The binder covers a patch of the target where two helical stretches offer aromatic and polar side chains, bordered by loops and a little strand. The target is a VOC domain-containing protein from Paenibacillus wynnii, possibly just one domain of it, and the binder is a nanobody.

Target sequence: MLRVATVEIPVTDLDESISWYSKYLGTTILTKTNHTAMLTCSTTNSPGNPTLYLVETSDNERLSFRSSHTGITHSVIDFYVPDLESFHAFLAENGVQVSPLHLFPDTKGLGGFGFSDSSGNSFGATNIVHS

Starting nanobody: EVQLVESGGGLVQPGGSLRLSCTTSTSGFRILITGWYRQAPGKQRELVASIFNDGSTNYADSMKGRFTISRDNARNTVFLEMNNLTTEDTAVYYCNAAGFDEDGYFKSYWGQGTQVTVSS

Here is the predicted structure of the unmutated complex.
């Protein structure tokens, strides 16, 4: 079965972004070159979790897109976060740009929020499991 | 698993100082940030200060140089040095540790709290 092995992420400053991802997403470095870094969120080598591949670039394109139907900007990657409320508070209290925490009615606390990295990539966080 | 042991609270006169300690022990958990929060009677819990594992710190605006957070990596202990205390600093102080477990999930753990009372 195909699985997502790696997500590639454009960044403005590699060393700054390695520090940002370590600080807010808890990543560690698997490999690093002068202009790229392969990061992991897991210390147990969980085979189903994709790696994050930071690619330093002077280009201005970042991970997001706008729906032409709704005008809404969408994240390309949503992270699964079971303790969504604590993660939202952690990011907000420490100066990360976050959207309001949105909880769906009648789901007993399922929902999500958006946040941005230091390079302007847009991400989602959700406690919804789509298996 | 995370265990947090807070100490250093007590009774102090206005203008006095206290040093709070939060010692952590972990199994399968990477702490990214340790913070001190406080809750006065009838008020919401509020951030006082936090320290990341890289040593960077964050302070609530109202704590302007009176409080200092620091870490001793060898003893897995985070300290809050509180100086020039006033009666408005009377609260239960809580240690919080947050980070990621072995599966990469964000988790947050609270201590039981330690009472700080500033009164003459």
């Amino acid at each position: 079965m195909l699985r997502v092995a790696t997500v590639e992420i454009p960044v403005t400053d590699l060393d700054e972004s390695i520090s940002w991802y370590s600080k807010y997403l808890g990543t560690t470095i698997l490999t690093k070159t002068n202009h790229t870094a392969m990061l992991t969120c897991s210390t147990t080598n969980s085979p189903g979790n994709p790696t994050l591949y930071l690619v330093e670039t002077s280009d201005n394109e970042r991970l997001s897109f706008r729906s032409s139907h709704t005008g809404i900007t969408h994240s390309v990657i949503d992270f699964y976060v079971p303790d969504l409320e604590s993660f939202h508070a952690f990011l907000a209290e420490n100066g990360v740009q976050v959207s309001p925490l949105h909880l769906f009615p009648d789901t007993k606390g399922l929902g999500g929020f958006g946040f941005s990295d230091s390079s302007g990539n847009s991400f989602g966080a959700t406690n919804i499991v789509h298996s | 698993e995370v265990q947090l042991v807070e100490s250093g609270g007590g009774l102090v006169q206005p203008g006095g100082s206290l040093r709070l300690s939060c010692t952590t022990s972990t199994s399968g958990f990477r702490i990214l940030i340790t913070g001190w929060y406080r809750q006065a009677p009838g008020k919401q819990r509020e951030l006082v200060a936090s320290i990341f594992n890289d040593g960077s710190t964050n302070y609530a605006d109202s704590m302007k140089g009176r409080f200092t957070i620091s870490r001793d990596n060898a003893r897995n202990t985070v300290f809050l040095e509180m100086n020039n205390l006033t009666t408005e600093d009377t609260a239960v102080y809580y240690c919080n540790a947050a980070g990621f477990d072995e599966d990469g999930y964000f988790k947050s753990y609270w201590g039981q709290g330690t009472q700080v009372t500033v009164s003459s």

Every structure and outcome here is computed; none is measured. Residues are numbered sequentially along each chain, without an antibody numbering scheme. Mutations are always in the binder, and each round is compared with the working design, the best one so far.

Would F100Y/F106G bind the target more weakly than the starting design, or more strongly?

Result: Far more weakly, by prediction. In the starting CDR3, F100 rests against the target's L25 and G26, and F106 against its S86, F87 and F90. The variant cannot be placed reliably on the target. Stripping a ring from a largely hydrophobic patch is a plausible cause, but the mutations come together, so neither can be singled out.

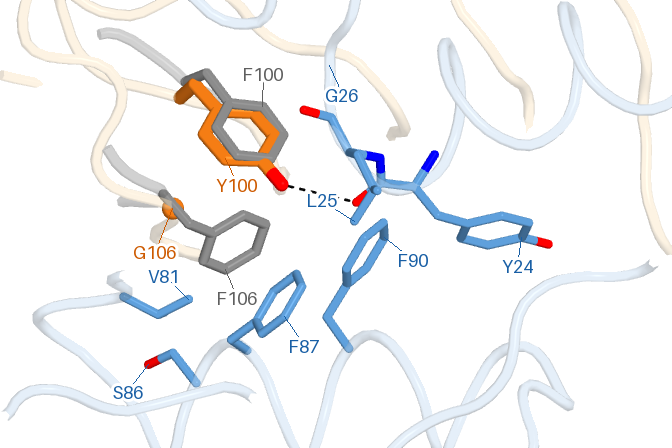
F100Y/F106G near target L25, G26, F87 and F90, with old side chains gray, new ones orange and target residues blue. Here and below, any dashes link polar atoms that lie close in one sampled model; a bond that most other predictions lack is treated as absent in the text.

With S56Y, would the binder hold the target more firmly?

Result: No, its predicted hold is far looser. S56, in CDR2, hydrogen-bonds to the target's K23; with tyrosine there, no dependable complex emerges. Both side chains carry a hydroxyl, so the much bulkier ring may simply not fit.

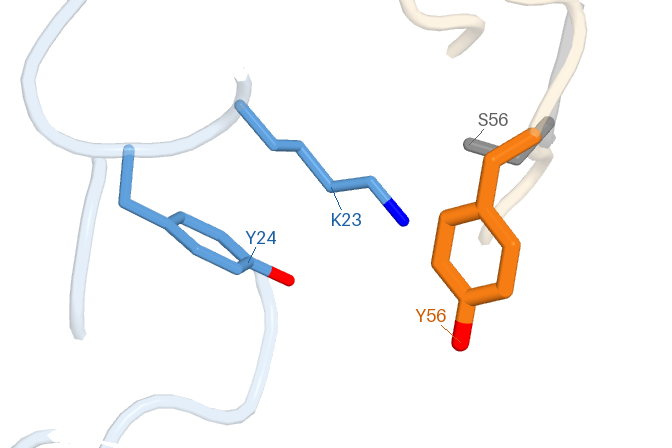
S56Y beside target K23 and Y24.

Does binding drop with F52M/F100V?

Result: No, predicted binding holds steady. In CDR2, methionine keeps phenylalanine's contacts with target K23, Y24, F90 and N94, as a flexible hydrophobic chain might. V100 still meets target G26 but no longer L25. Elsewhere, binder L32 gains contact with target F90, and binder E102 forms a backbone hydrogen bond with target T43, perhaps compensating. The starting design stays.

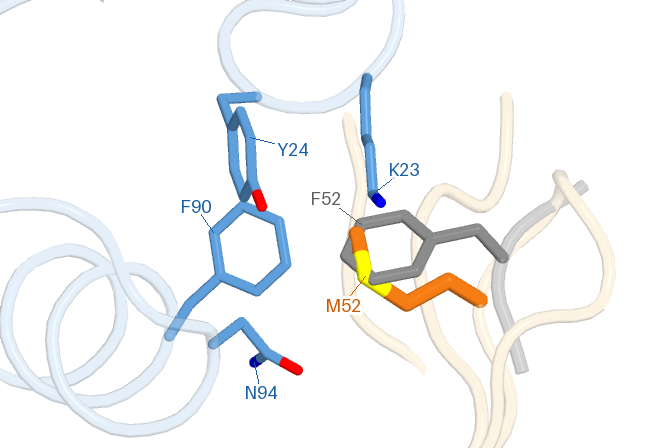
F52M among target K23, Y24, F90 and N94.

Is N58R affinity-enhancing, affinity-reducing or neutral?

Result: Affinity-reducing, as modelled. N58, in CDR2, hydrogen-bonds to the target's N94 and to the backbone of its E93. Arginine keeps the backbone bond but merely leans on N94, and forms no salt bridge with E93. The short amide seems better matched to these partners, and it stays.

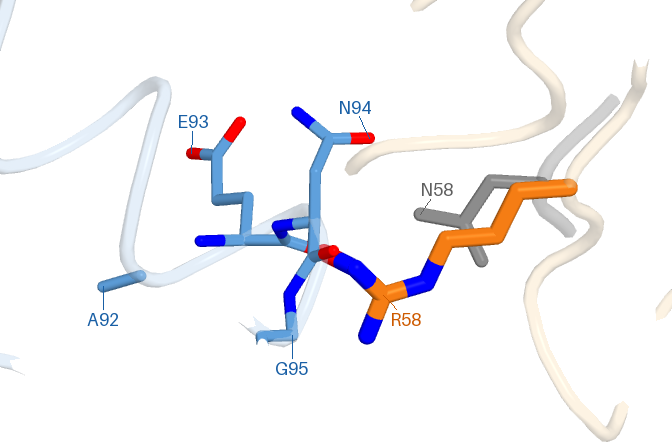
N58R beside target E93 and N94.

Would I33R/S108A bind more weakly than the working design, or more strongly?

Result: More strongly, in the prediction. In CDR1, I33 lies against target F90. Arginine preserves that contact and adds a salt bridge to target E93, pairing a long hydrocarbon stem with a charged tip. CDR3 position 108 only grazes target D83 and S86, before and after. The salt bridge is a tempting explanation, but this round cannot separate the mutations. Both enter the working design.

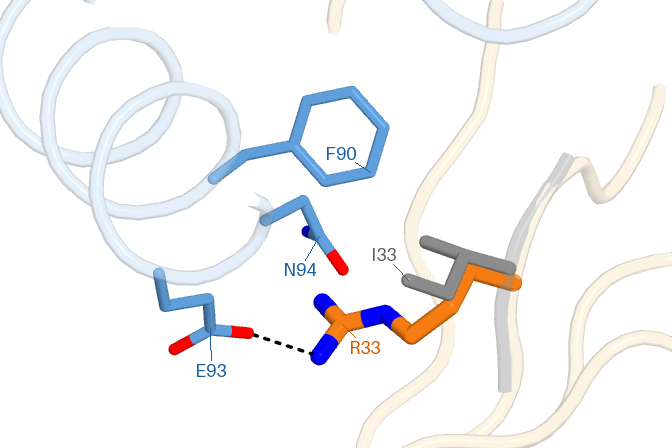
I33R with target F90, E93 and N94.

Would A98P/D101V give the binder a firmer grip?

Result: No, the computed grip is about the same. In CDR3, proline sits against target F90, which alanine only brushes, while valine gives up aspartate's faint contact with target T43. Binder L32 also reaches F90. These shifts bring no net benefit, and the pair is set aside.

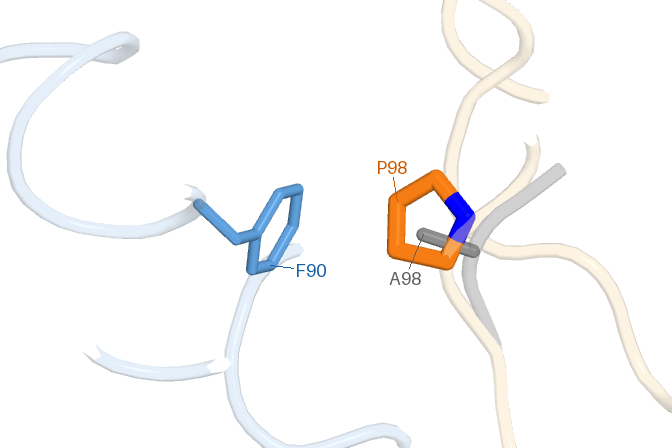
A98P next to target F90.

Consider F106Y: does binding drop?

Result: Yes, predicted binding drops steeply. Tyrosine meets the same target residues as phenylalanine, S86, F87 and F90, so the contacts do not explain the loss. One inference is that the added hydroxyl is crowded, or buried without a partner. Together with the first round, this suggests a site that is particular about phenylalanine, and F106 stays.

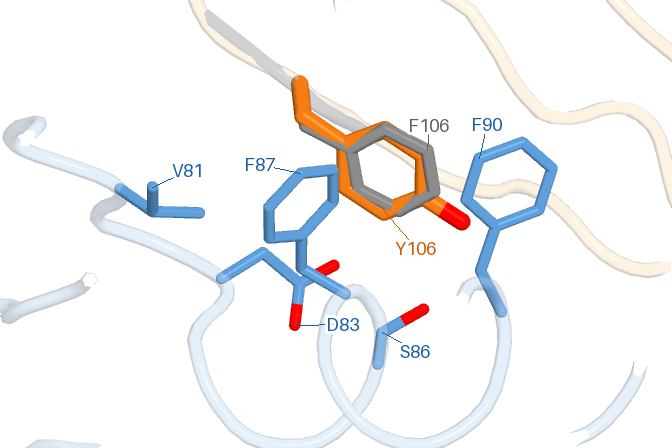
F106Y against target S86, F87 and F90.

How should L32T be classed: enhancing, reducing or neutral for affinity?

Result: It is predicted to enhance affinity. In CDR1, leucine only skims target S22, K23 and G26. Threonine settles against K23 and F90 and hydrogen-bonds to the K23 backbone, while binder R30 gains contact with target T43. Its compact shape, its hydroxyl or both could be responsible. T32 joins the working design.

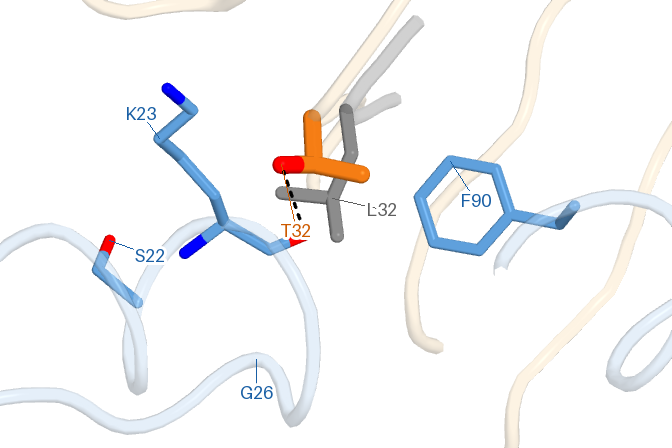
L32T among target S22, K23, G26 and F90.

Is T32V a weaker binder than the working design, or a stronger one?

Result: Probably neither; the predictions are roughly equal. Valine has nearly threonine's shape but no hydroxyl. It loses the bond to the target's K23 backbone and only brushes S22, K23 and F90, while binder R30 shifts its packing from target T43 to G26. The hydrogen bond thus looks dispensable, and a small, branched side chain may be what matters. T32 remains.

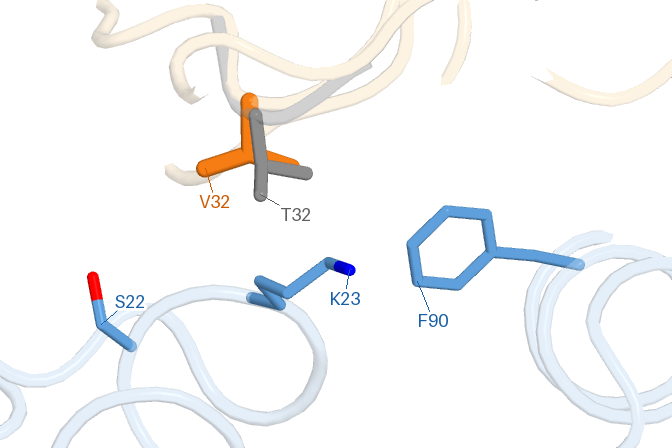
T32V near target S22, K23 and F90.

Would the binder hold on more firmly with G104K?

Result: No, less firmly, by computation. This CDR3 glycine scarcely reaches target C41. Lysine lies against C41 and S42 and hydrogen-bonds to the target's G26 backbone. However, binder E102 loses its backbone hydrogen bonds to target T43, and binder R30 loses contact with T43 too. Glycine may permit a loop shape that lysine disturbs, at a cost the new contacts do not repay. G104 is kept.

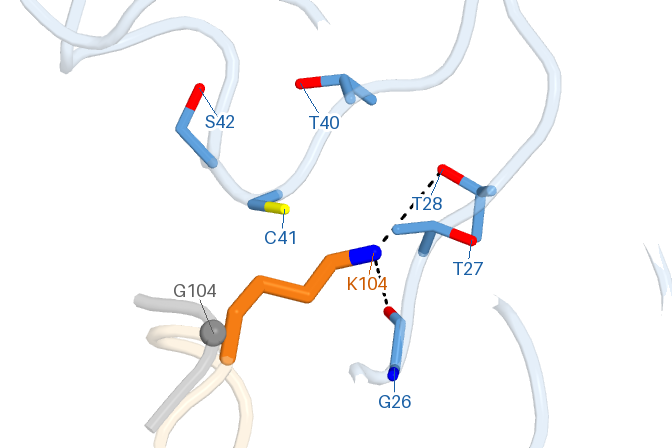
G104K beside target G26, C41 and S42.

Does D103Q make binding fall?

Result: No, modelled binding stays level. The CDR3 aspartate has only glancing contact with target C41, S42 and T44, and glutamine with C41 and S42. The negative charge seems to matter little at this fringe. The working design is unchanged.

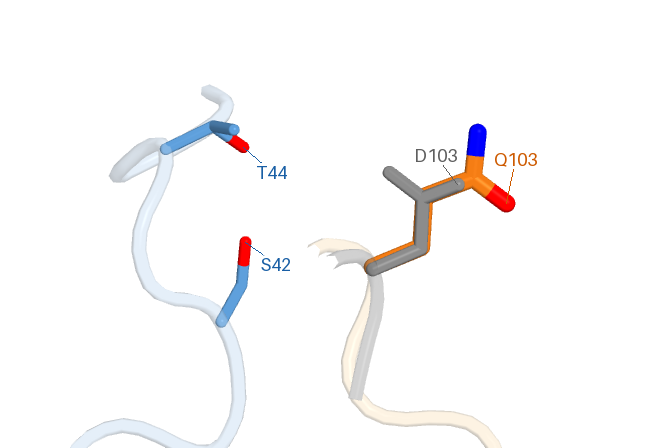
D103Q near target S42 and T44.

Does R33N count as affinity-enhancing, affinity-reducing or neutral?

Result: Neutral, in the prediction. Asparagine still meets target F90, but the salt bridge to target E93 disappears. Binder R30 also loses contact with target T43, and binder T32 with F90. So the salt bridge appears unnecessary in this design, which weakens it as an explanation for the I33R/S108A gain. R33 is retained.

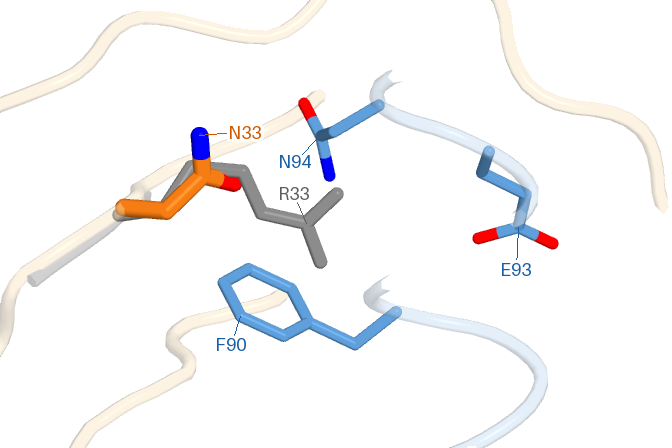
R33N with target F90, E93 and N94.

Would E102D/Y105E weaken binding or strengthen it?

Result: Probably neither; predicted binding is much the same. In CDR3, D102 keeps backbone hydrogen bonds to target S42 and T43, and its side chain bonds to T43. E105 gives up tyrosine's packing against target Y80 and P82, only grazing P82.

Elsewhere, binder L47 meets target E93, and binder N53 and D103 hydrogen-bond to target S22 and T44 respectively. Binder R30 and T32 lose their respective contacts with target T43 and F90. Gains may offset losses, and neither mutation is kept.

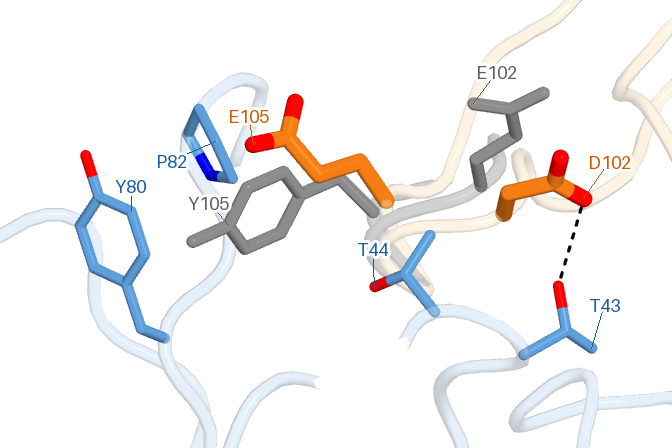
E102D/Y105E with target T43, T44, Y80 and P82.

Would A98Y tighten the binder's hold?

Result: Yes, the predicted hold is firmer. In the current working design, this CDR3 alanine already contacts target F90, and tyrosine has the same partner. A broad aromatic ring probably covers F90 more fully than a methyl group does, or than the small proline ring tried earlier alongside D101V. Y98 is carried forward.

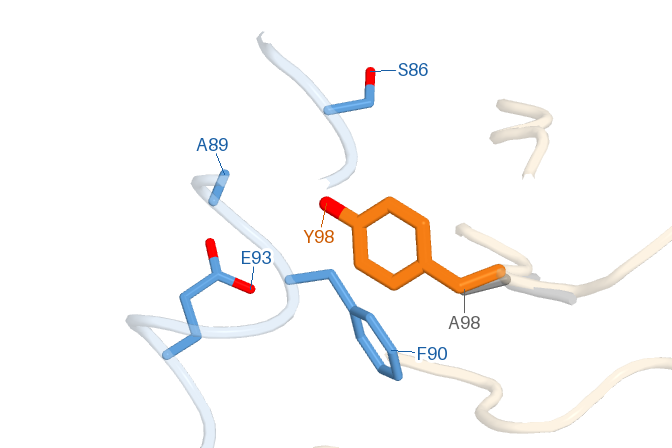
A98Y near target S86, A89, F90 and E93.

Take E102V: does binding decline?

Result: No, it is computed to hold steady. Valine preserves the backbone hydrogen bonds to target S42 and T43 and adds contact with target T44. Glutamate, aspartate and valine all support such bonds, suggesting that this position works mainly through its main chain. E102 stays.

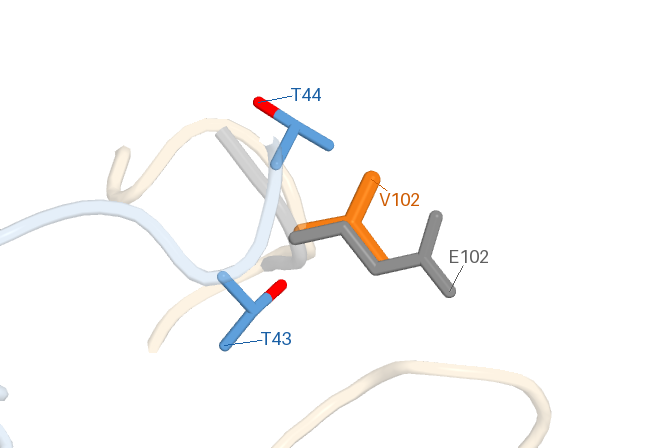
E102V beside target T43 and T44.

Is F52Q/S56A enhancing, reducing or neutral for affinity?

Result: Affinity-reducing, according to the model. F52 nestles among target K23, Y24, F90 and N94. Glutamine hydrogen-bonds to K23, Y24 and N94 but leaves F90. Alanine loses serine's bond to K23 and makes no lasting contact, and binder R30 slips off target T43. Since methionine is tolerated at 52, lost hydrophobic packing is a reasonable suspect, though S56A could account for some or all of the decline. Both mutations are discarded.

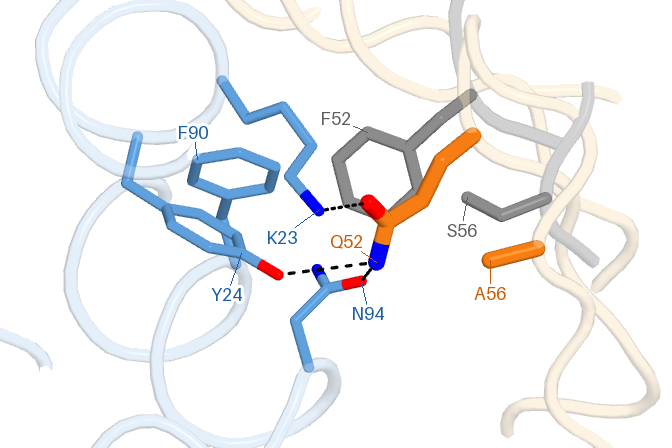
F52Q/S56A among target K23, Y24, F90 and N94.

The best design overall carries L32T/I33R/A98Y/S108A. It is predicted to bind far better than the starting nanobody, with a confidently modelled interface.

Final nanobody: EVQLVESGGGLVQPGGSLRLSCTTSTSGFRITRTGWYRQAPGKQRELVASIFNDGSTNYADSMKGRFTISRDNARNTVFLEMNNLTTEDTAVYYCNAYGFDEDGYFKAYWGQGTQVTVSS

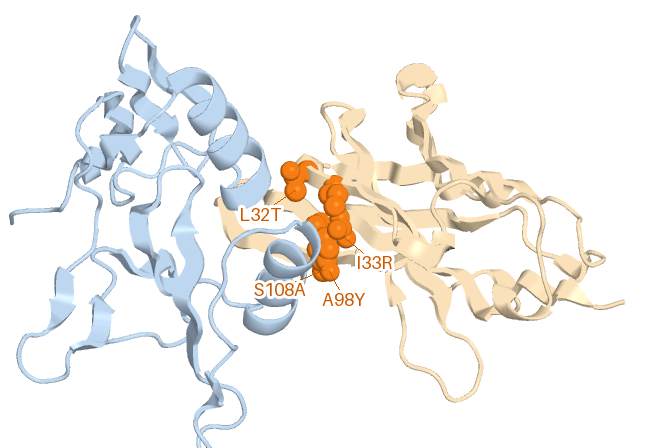
The final complex, with the target pale blue, the binder pale orange and side chains that differ from the start as orange spheres.

So what does this target want? The predictions favor close packing around its helical F90, which binder positions 32, 33, 52, 98 and 106 surround. They favor phenylalanine at 106, tyrosine at 98, a small branched residue at 32 and probably a hydrophobic one at 52. Position 33 accepts arginine or asparagine.

Around that center, they favor short polar side chains: binder S56 for target K23, and binder N58 for target E93. In the final model, binder D54 also forms a salt bridge with K23, framework Y37 hydrogen-bonds to E93, and R30 bonds to the target's G26 backbone, though none of these three is tested by mutation. Along the target's S42 and T43 loop, the binder's backbone at 102 seems more important than the charge at 102 or 103, and glycine is preferred to lysine at 104. Binder F100 and Y105 cover the target around L25 and P82, but each can be replaced in a paired mutation with little predicted change.

The predictions argue most strongly against tyrosine at 106 or 56 and against F100Y/F106G. They also disfavor long, positively charged side chains at 58 and 104, and the F52Q/S56A exchange, despite the new hydrogen bonds it makes.